The target is DnaJ homolog subfamily B member 9, a co-chaperone of the Hsp70 system. The site comprises two helical stretches and the loop between them, and the binder is an antibody Fv.

Target sequence: PHTTSPLLSRKDFYKILGVAPESNEDEIKKAYRKMALKFHPDKNSDADAEDKFKEIAEAYEILTDPKKRSIYDQFGEEGEK

Starting Fv: VH: EVQLVQSGAEVKKPGASVKVSCKASGYRFIFYYMYWVRQAPGQGLEWIGEIYPFDAKTNFNEKFKSRATLTVDTSTSTAYLELSSLRSEDTAVYYCARGPRFAYWGQGTLVTVSS VL: DIQMTQSPSSLSASVGDRVTITCKASQNVDKWLAWFQQKPGKAPKGLIYSAKSLRSGVPSRFSGSGSGTDFTLTISSLQPEDFATYYCQQSYSVTVTFGQGTKVEIK

The predicted pose of the binder on its target:
């Protein structure tokens, strides 16, 4: 089994919210609201809704804090390990 | 641990307003709905409405919509219910509760409306 | 609004009894049905969500069944700490509504 250098992508959080890596804070907030309404366990009965919502909330928290976002963009794939 | 601590009991006259606070701790305030429910003495539970602190969007039981205001202060992690034009039938214990699915409840705030 | 009607309004039972409380919705609420327990002077406590799912920390003697309009809470072997008032709740519609409550008293 090959141990590859993982393709670390800042788009994991961006992909979770469905936004581009260059998205501004307002775009990220709008995307969060749309995704949260879709997956919030108070509004969605799917078995995996709560887990998806937690991912969405984490993505929002990282990407809307300028310091955390900068760290994620710089070290995301590498620093998260 | 998640805690919801409400303001103390209030005695009001008909026609007045009351504002009940609910201070939240132990979790990220903006991500969870806050619900308001009341219970008149000896009676069942009645949903007043909800607020999503992230964007302060509200939904109300139509019965209360013209008289109830729900707000949040995210800097203090506090939710507020204000009920105006009070009548004697508004005498109740008022609860805040947090999502998902009303998992956590405040201790309740007795509001008594009497002349 | 969706009306939730509980039966019975009250009951008396002994420790060890099997207790069944029913809840009927005036319209389909799918599985958006929860059960709460409330003791005098205390806030309600969630027992069951999504009709059948037991909340963490709730004893397994509690179970929920049903879907659509007819729902049941069962306590398989009543314990002294189970004497309380029980409420069903629907959250299918924007306006959340509760049943009128069922008081379970010790015989």
């Amino acid at each position: 089994p090959h141990t590859t250098s993982p393709l670390l992508s800042r788009k994991d959080f961006y992909k979770i919210l469905g936004v581009a890596p260059e998205s501004n804070e307002d775009e990220i907030k709008k995307a969060y609201r749309k995704m949260a309404l879709k997956f919030h366990p108070d509004k969605n009965s799917d078995a995996d809704a709560e887990d998806k919502f937690k991912e969405i909330a984490e993505a929002y928290e990282i990407l809307t804090d300028p310091k955390k976002r900068s760290i994620y963009d710089q070290f995301g794939e590498e620093g998260e390990k | 641990e998640v805690q919801l601590v409400q303001s103390g009991a209030e005695v009001k006259k008909p026609g007045a307003s009351v504002k009940v606070s609910c201070k939240a701790s132990g979790y990220r305030f903006i991500f969870y709905y806050m619900y308001w429910v009341r219970q008149a003495p000896g009676q069942g539970l009645e949903w007043i409405g909800e607020i999503y602190p992230f964007d302060a969007k509200t939904n109300f039981n139509e019965k209360f919509k013209s008289r109830a205001t729900l707000t949040v202060d995210t800097s203090t992690s506090t939710a507020y219910l204000e009920l105006s034009s009070l009548r004697s039938e508004d005498t109740a214990v008022y609860y805040c509760a947090r999502g998902p699915r009303f998992a956590y409840w405040g201790q309740g705030t007795l509001v008594t409306v009497s002349s | 609004d969706i009306q939730m009607t509980q039966s019975p309004s009250s009951l008396s039972a002994s420790v060890g009894d099997r207790v069944t409380i029913t809840c009927k919705a005036s319209q389909n609420v799918d599985k958006w049905l929860a059960w709460f327990q409330q003791k005098p002077g205390k806030a309600p406590k969630g027992l069951i969500y999504s009709a059948k799912s037991l909340r963490s920390g709730v004893p397994s003697r509690f179970s929920g069944s049903g879907s659509g309009t007819d729902f049941t809470l069962t306590i398989s072997s009543l314990q002294p700490e189970d004497f309380a008032t029980y409420y069903c709740q629907q959250s299918y519609s924007v306006t959340v509504t509760f049943g009128q409550g069922t008081k379970v008293e010790i015989k």

All structures and binding outcomes here are computer predictions, not measurements. Residues are numbered sequentially along each chain, without an antibody numbering scheme. Each mutant is built on and compared with the current lead, initially the starting Fv.

## Mutant 1: heavy-chain 34

Heavy-chain p.Met34Ile alters a CDR-H1 residue that has no stable contact with the target. Predicted affinity is essentially unchanged, and the replacement is not kept. Isoleucine makes no stable contact either, so both hydrophobic side chains appear acceptable here.

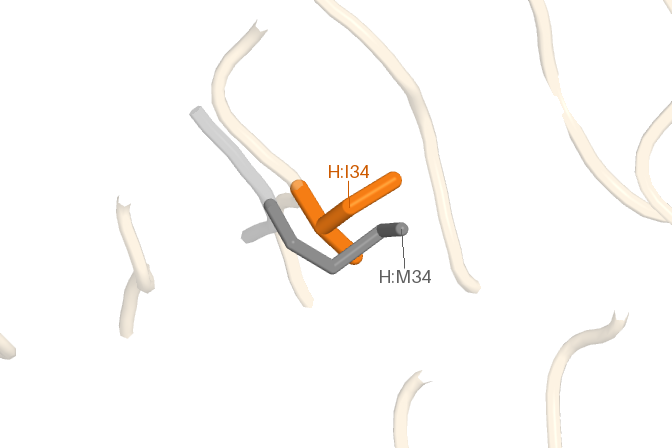
Heavy-chain p.Met34Ile, with the old side chain gray and the new one orange; target residues, blue in close-ups, are too distant to appear. These views use one predicted model apiece and draw its polar contacts as dashes; a bond that most other predictions lack is treated as absent in the text.

## Mutant 2: heavy-chain 28, 33 and 35

CDR-H1 receives p.Arg28Asn, p.Tyr33Met and p.Tyr35Val. Heavy-chain Arg28 forms a salt bridge with target Glu61, Tyr33 lies against target His40, Asp42 and Lys43, and Tyr35 hydrogen-bonds to target Asp42. Predicted affinity is much lower. No reliable binding pose emerges, plausibly because a charge pair and two tyrosines holding the target loop disappear together.

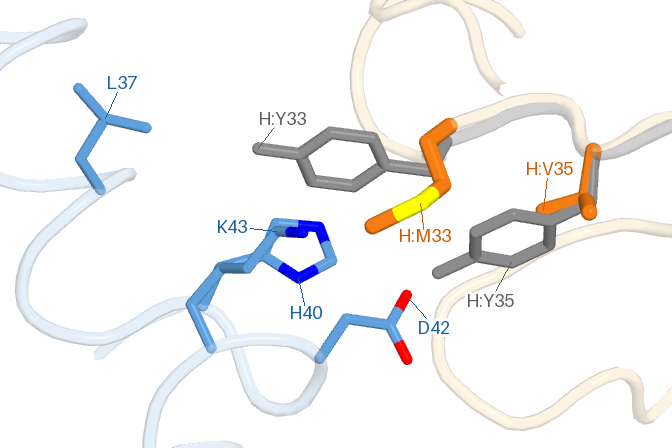
Heavy-chain p.Tyr33Met and p.Tyr35Val, overlaid on the earlier pose, with target Leu37, His40, Asp42 and Lys43.

## Mutant 3: heavy-chain 28, 31 and 99

The heavy-chain replacements are p.Arg28Lys, p.Phe31Leu and p.Gly99Lys. Arg28 pairs with target Glu61, Phe31 sits among target Tyr32, Phe53, Ala57 and Tyr60, and Gly99 in CDR-H3 grazes target Asp42. The mutant has far lower predicted affinity and cannot be placed with confidence. Leucine may fill the aromatic patch poorly, and lysine may not fit where glycine did.

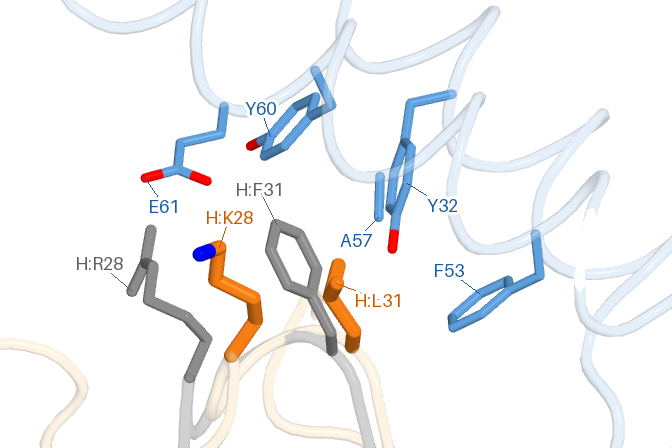
Heavy-chain p.Phe31Leu and p.Arg28Lys with target Tyr32, Phe53, Ala57, Tyr60 and Glu61.

## Mutant 4: heavy-chain 54, 55 and 57

CDR-H2 takes p.Phe54Ile, p.Asp55Glu and p.Lys57Glu. Heavy-chain Phe54 rests on target Tyr32 and Tyr60, while Asp55 forms a salt bridge with target Arg33, which Lys57 brushes. Predicted affinity is lower, and the pose is uncertain. Extra negative charge near the arginine apparently cannot make up for a lost ring or an altered salt-bridge geometry.

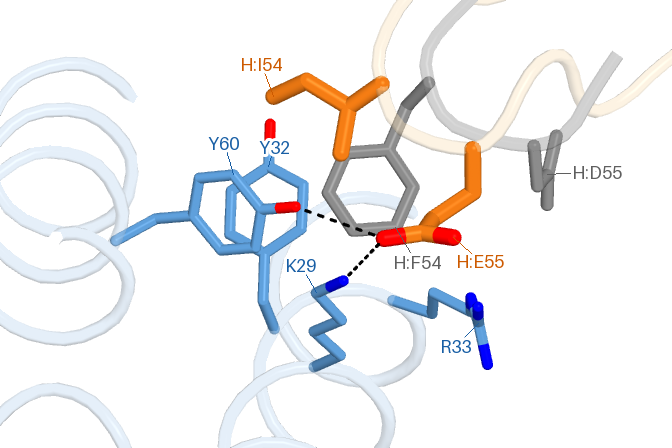
Heavy-chain p.Phe54Ile and p.Asp55Glu with target Lys29, Tyr32, Arg33 and Tyr60.

## Mutant 5: heavy-chain 28, 34 and 102

This mutant combines heavy-chain p.Arg28Thr, p.Met34Ile and, in CDR-H3, p.Phe102Asp. Of the old residues, only Arg28 steadily engages the target, at Glu61. Predicted affinity is higher, and all three replacements enter the current lead.

Thr28 hydrogen-bonds to target Glu61, Ile34 and Asp102 make no stable contact, and heavy-chain Arg101 loses its salt bridge to target Glu50. These contacts do not explain the gain. Since p.Met34Ile alone is neutral, one or both of the others probably contribute.

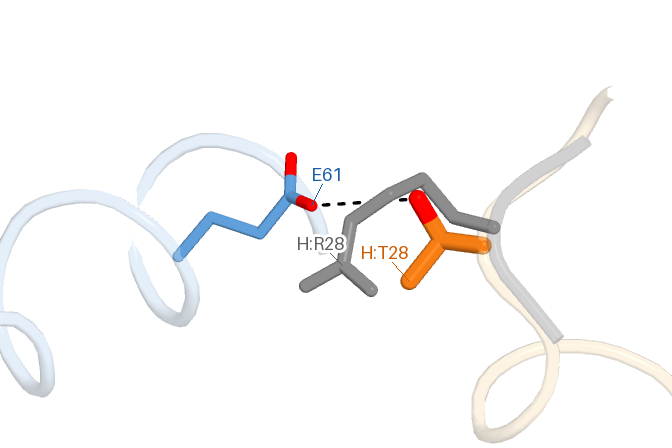
Heavy-chain p.Arg28Thr with target Glu61.

## Mutant 6: heavy-chain 32

Heavy-chain p.Tyr32Arg replaces a CDR-H1 ring that leans on target Phe53. With this single change, predicted affinity is much lower and no dependable pose remains. A flexible, charged side chain is probably a poor partner for the phenylalanine, and the tyrosine may also support the shape of its own loop.

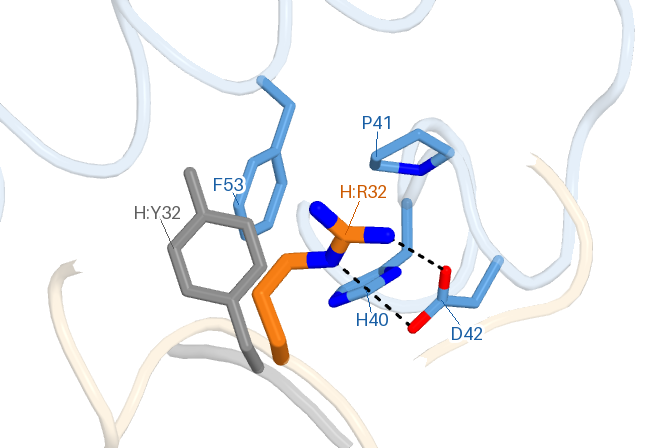
Heavy-chain p.Tyr32Arg with target His40, Pro41, Asp42 and Phe53.

## Mutant 7: light-chain 29

Light-chain p.Val29Ile enlarges a CDR-L1 residue with no lasting target contact. Predicted affinity stays about level, so the current lead stands. Ile29 also stays off the target, although light-chain Lys31 now touches target Ser45 and hydrogen-bonds to its backbone. An added contact need not bring a predicted benefit.

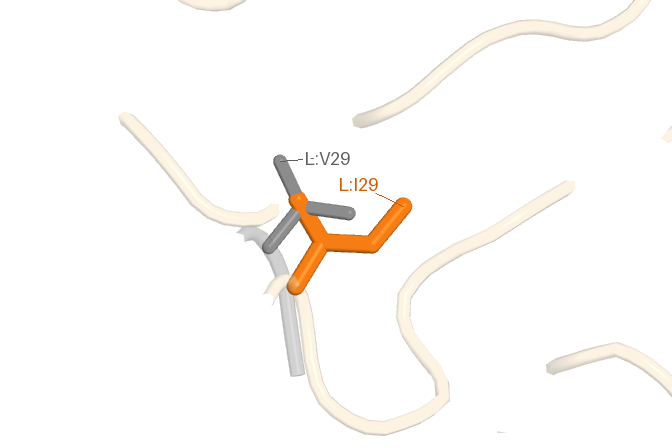
Light-chain p.Val29Ile, with no target residue near enough to draw.

## Mutant 8: heavy-chain 57, light-chain 32 and 94

Heavy-chain p.Lys57Ala joins light-chain p.Trp32Tyr and p.Val94Asn. Trp32 in CDR-L1 covers the target loop from Asp42 to Ser45, whereas Lys57 and Val94 have no steady contact in the current lead. The result is higher predicted affinity, and all three are carried forward.

Light-chain Tyr32 lies against target Asn44 and Ser45, Ala57 skims target Arg33, and Asn94 has no stable partner. Heavy-chain Tyr52 also gains contact with target Arg33, and light-chain Lys31 with target Ser45. Removing a positive charge near the arginine may help, as may a smaller ring on the polar loop, but the effects cannot be separated.

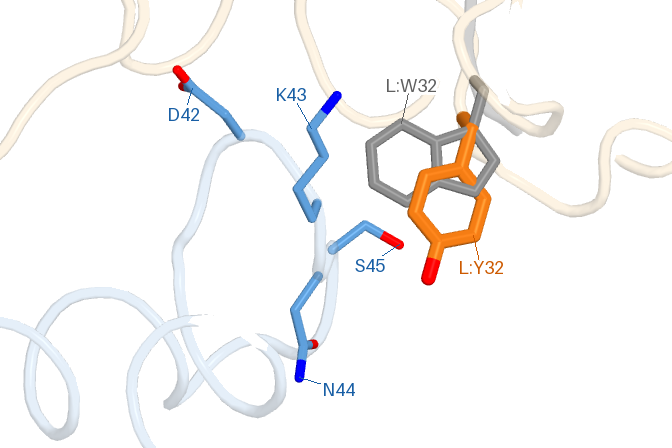
Light-chain p.Trp32Tyr with target Asp42, Lys43, Asn44 and Ser45.

## Mutant 9: light-chain 93

Light-chain p.Ser93Asn changes a CDR-L3 residue that makes no stable target contact. Predicted affinity is higher, and this mutant becomes the current lead. Asn93 has no steady partner either, but its neighbour Asn94 now hydrogen-bonds to target Lys43. The benefit is probably indirect, through the conformation of CDR-L3.

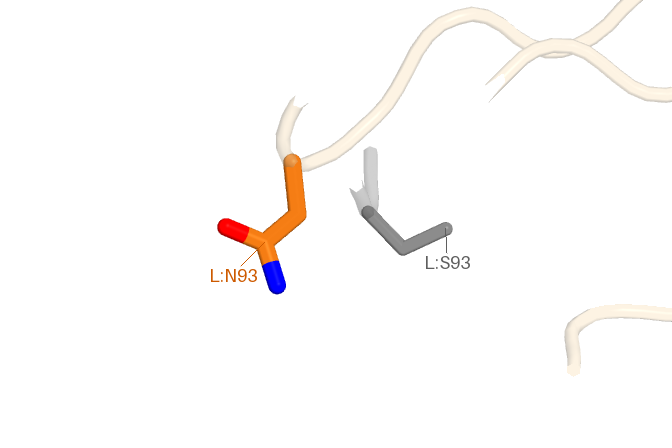
Light-chain p.Ser93Asn, with no target residue close enough to show.

## Mutant 10: heavy-chain 31 and 34, light-chain 32

Heavy-chain p.Phe31Leu and p.Ile34Thr accompany light-chain p.Tyr32Trp. Phe31 occupies the target's aromatic patch, Ile34 has no steady contact, and light-chain Tyr32 by now hydrogen-bonds to the backbone of target Lys43 and Ser45. Predicted affinity comes out far lower.

Leu31 keeps its backbone hydrogen bond to target His40 but no longer reaches target Phe53, and Trp32 covers the loop without tyrosine's hydrogen bonds. Either loss could matter, and new packing of heavy-chain Thr28 on target Glu61 and Ile30 on target Tyr60 does not compensate.

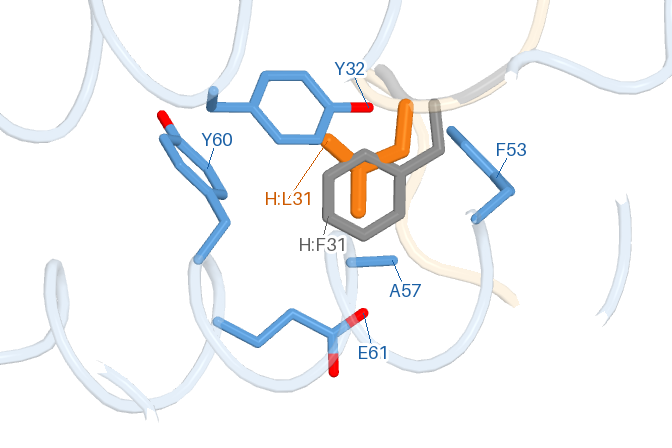
Heavy-chain p.Phe31Leu with target Tyr32, Phe53, Ala57, Tyr60 and Glu61.

## Mutant 11: heavy-chain 28, 31 and 33

Heavy-chain p.Thr28Val, p.Phe31Val and p.Tyr33Ser alter, respectively, a glancing contact with target Glu61, packing in the aromatic patch, and packing on target His40, Asp42 and Lys43. Predicted affinity is much lower, with no trustworthy pose. Such short side chains probably cannot span the surfaces the two rings cover.

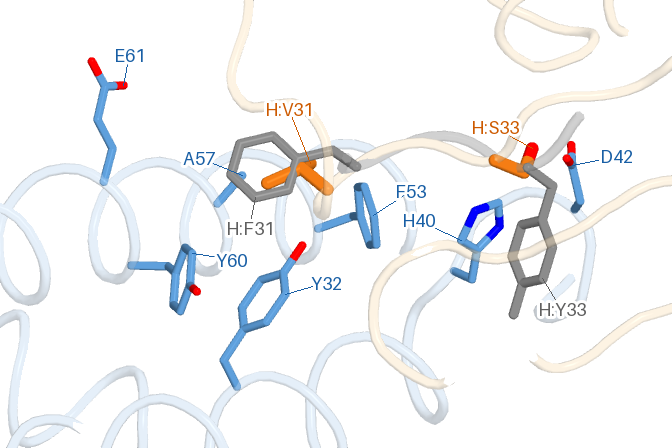
Heavy-chain p.Phe31Val and p.Tyr33Ser with target residues including Tyr32, His40, Asp42, Phe53 and Tyr60.

## Mutant 12: heavy-chain 33 and 54, light-chain 30

Heavy-chain p.Tyr33Arg and p.Phe54Ser come with light-chain p.Asp30Glu. Tyr33 lies on the target loop, Phe54 meets target Lys29, Tyr32, Arg33 and Tyr60, and Asp30 just reaches target Ser45. Much lower predicted affinity follows, and the pose is unresolved. Arginine may be repelled by target Lys43, while serine gives up a broad nonpolar surface.

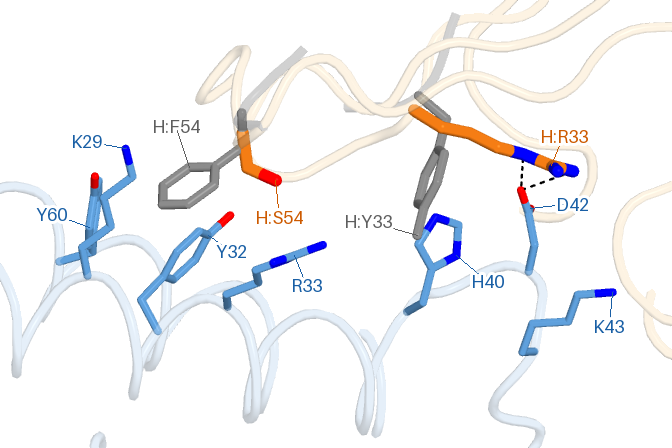
Heavy-chain p.Tyr33Arg and p.Phe54Ser with target Lys29, Tyr32, Arg33, His40, Asp42, Lys43 and Tyr60.

## Mutant 13: heavy-chain 52, light-chain 32 and 91

The replacements are heavy-chain p.Tyr52Phe and light-chain p.Tyr32Gly and p.Ser91Asn. Tyr52 in CDR-H2 hydrogen-bonds to target Tyr32 and contacts target Arg33 and His40. Light-chain Tyr32 holds the target loop's backbone, and Ser91 grazes target Asp42. Predicted affinity is far lower.

Lacking the hydroxyl, Phe52 retains only target His40, and Gly32 scarcely reaches target Ser45. Asn91 gains hydrogen bonds to target Lys43 and the Asp42 backbone, but light-chain Asn94 loses its own to that lysine. The new bonds seem unable to replace what the tyrosines supply.

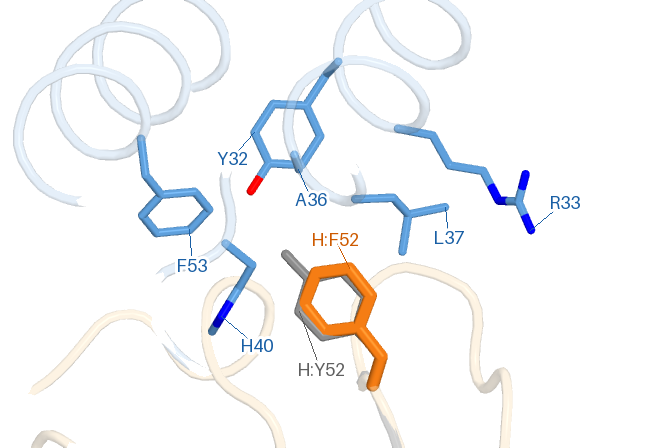
Heavy-chain p.Tyr52Phe with target Tyr32, Arg33, Ala36, Leu37, His40 and Phe53.

## Mutant 14: light-chain 32, 55 and 94

Light-chain p.Tyr32Trp and p.Asn94Val restore starting residues, alongside p.Arg55His in CDR-L2. Tyr32 and Asn94 both hydrogen-bond to the target loop, while Arg55 has no stable contact. The mutant shows lower predicted affinity. Trp32 still lies along the loop, but His55 and Val94 make no steady contact, so the missing hydrogen bonds are a likely cause.

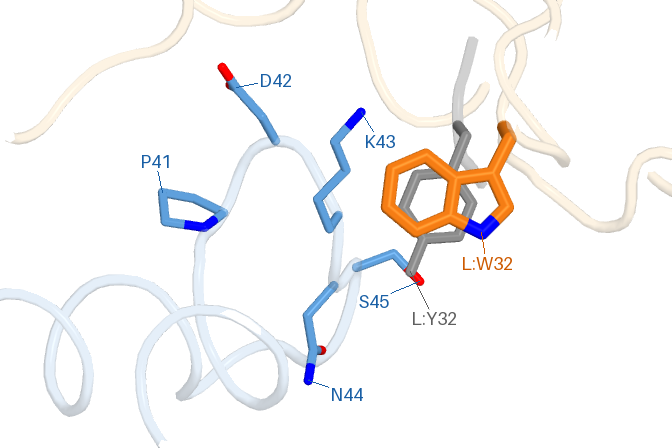
Light-chain p.Tyr32Trp with target Pro41, Asp42, Lys43, Asn44 and Ser45.

## Mutant 15: heavy-chain 55, 57 and 101

Here the heavy-chain replacements are p.Asp55Asn, p.Ala57Leu and p.Arg101Ser. Asp55 pairs with target Arg33, which Ala57 brushes, and Arg101 rests on target Pro41 and again pairs with target Glu50. Predicted affinity is much lower, and the Fv has no reliable placement. Neutralizing both salt bridges is a plausible reason, though leucine's bulk may contribute.

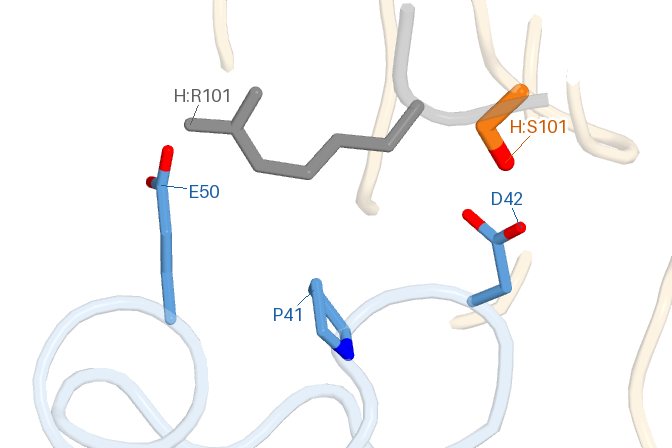
Heavy-chain p.Arg101Ser, overlaid on the earlier pose, with target Pro41, Asp42 and Glu50.

## Mutant 16: heavy-chain 30 and 31, light-chain 30

Heavy-chain p.Ile30Val and p.Phe31Arg are combined with light-chain p.Asp30Asn. Ile30 and Asp30 lightly touch target Tyr60 and Ser45, respectively, while Phe31 fills the aromatic patch. This gives far lower predicted affinity and no credible pose. The likeliest cause is the charge introduced into a largely nonpolar patch, as the other changes are milder.

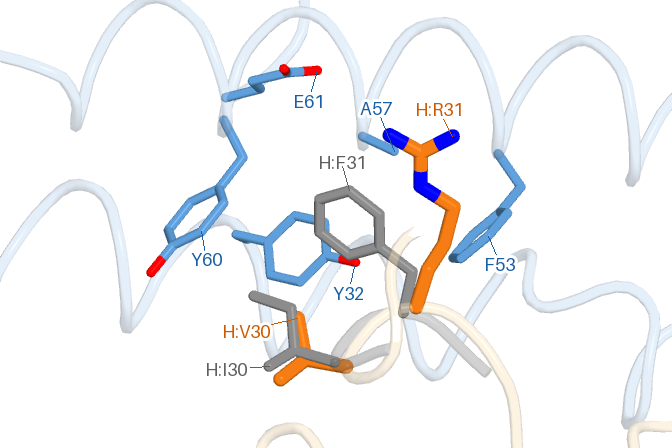
Heavy-chain p.Phe31Arg and p.Ile30Val with target Tyr32, Phe53, Ala57, Tyr60 and Glu61.

## Mutant 17: heavy-chain 52, light-chain 32 and 91

Heavy-chain p.Tyr52Phe now accompanies light-chain p.Tyr32Arg and p.Ser91Arg. The old tyrosines hydrogen-bond to target Tyr32 and the loop backbone, respectively, and Ser91 skims target Asp42. Predicted affinity is much lower, and the new contacts cannot be read reliably. Besides the loss of both hydroxyls, two arginines may crowd the loop and repel target Lys43.

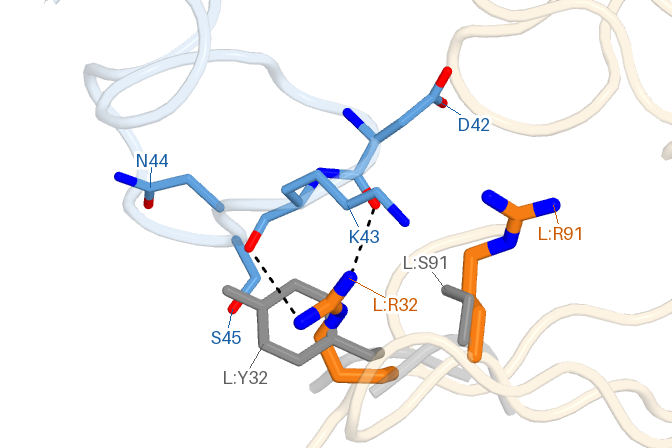
Light-chain p.Tyr32Arg and p.Ser91Arg with target Asp42, Lys43, Asn44 and Ser45.

## Mutant 18: heavy-chain 31 and 55, light-chain 31

Heavy-chain p.Phe31Leu and p.Asp55Tyr join light-chain p.Lys31Gln. The old residues engage the target's aromatic patch, Arg33 and Ser45, respectively. The mutant's predicted affinity is far lower, and its pose is in doubt. Tyrosine cannot form aspartate's salt bridge, and leucine probably underfills the patch, although it is never tested alone.

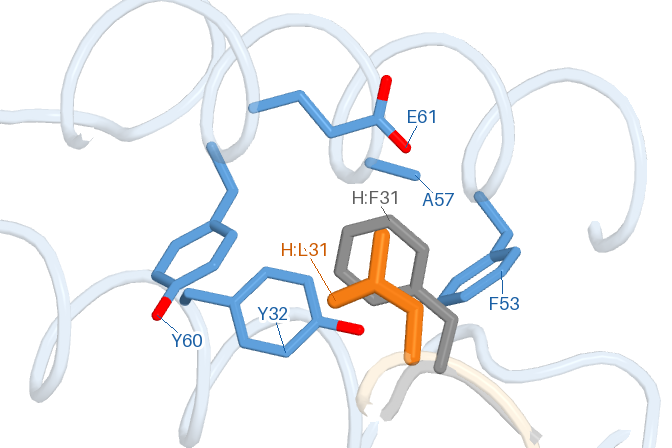
Heavy-chain p.Phe31Leu with target Tyr32, Phe53, Ala57, Tyr60 and Glu61.

## What the target wants

The best design is mutant 9, with much higher predicted affinity than the starting Fv and a moderately confident modelled interface. It carries heavy-chain p.Arg28Thr, p.Met34Ile, p.Lys57Ala and p.Phe102Asp, and light-chain p.Trp32Tyr, p.Ser93Asn and p.Val94Asn.

Final Fv: VH: EVQLVQSGAEVKKPGASVKVSCKASGYTFIFYYIYWVRQAPGQGLEWIGEIYPFDAATNFNEKFKSRATLTVDTSTSTAYLELSSLRSEDTAVYYCARGPRDAYWGQGTLVTVSS VL: DIQMTQSPSSLSASVGDRVTITCKASQNVDKYLAWFQQKPGKAPKGLIYSAKSLRSGVPSRFSGSGSGTDFTLTISSLQPEDFATYYCQQSYNNTVTFGQGTKVEIK

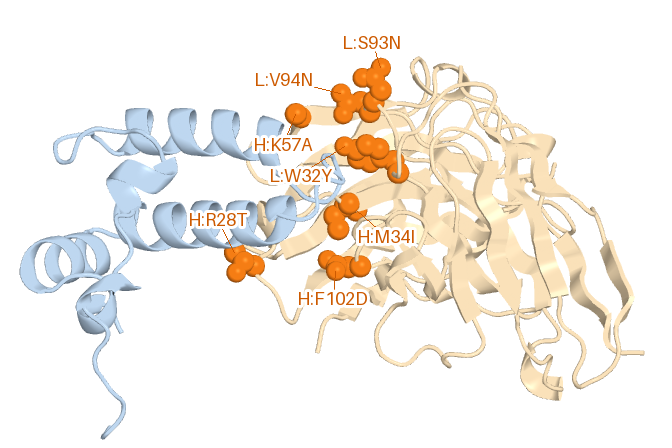
The final complex, with the target pale blue, the binder pale orange and side chains that differ from the start as orange spheres.

On the target's helices, the predictions favor heavy-chain aromatic rings: Phe31 among target Tyr32, Phe53, Ala57 and Tyr60, heavy-chain Tyr32 against target Phe53, and Tyr52 and Phe54 around target Tyr32 and Arg33. They also favor complementary charges, with heavy-chain Asp55, Glu50 and Arg101 facing target Arg33, Lys43 and Glu50, respectively.

On the target's loop, they favor side chains that pack or hydrogen-bond: heavy-chain Tyr33, light-chain Tyr32 along the backbone, and light-chain Asn94 at target Lys43, apparently helped by neighbouring Asn93.

They argue against shrinking the interface rings, replacing them with arginine, or neutralizing heavy-chain Asp55 and Arg101, whereas conservative swaps at heavy-chain 34 and light-chain 29 are tolerated. Because most replacements come in groups, the clearest single-residue preferences are tyrosine over arginine at heavy-chain 32 and asparagine over serine at light-chain 93.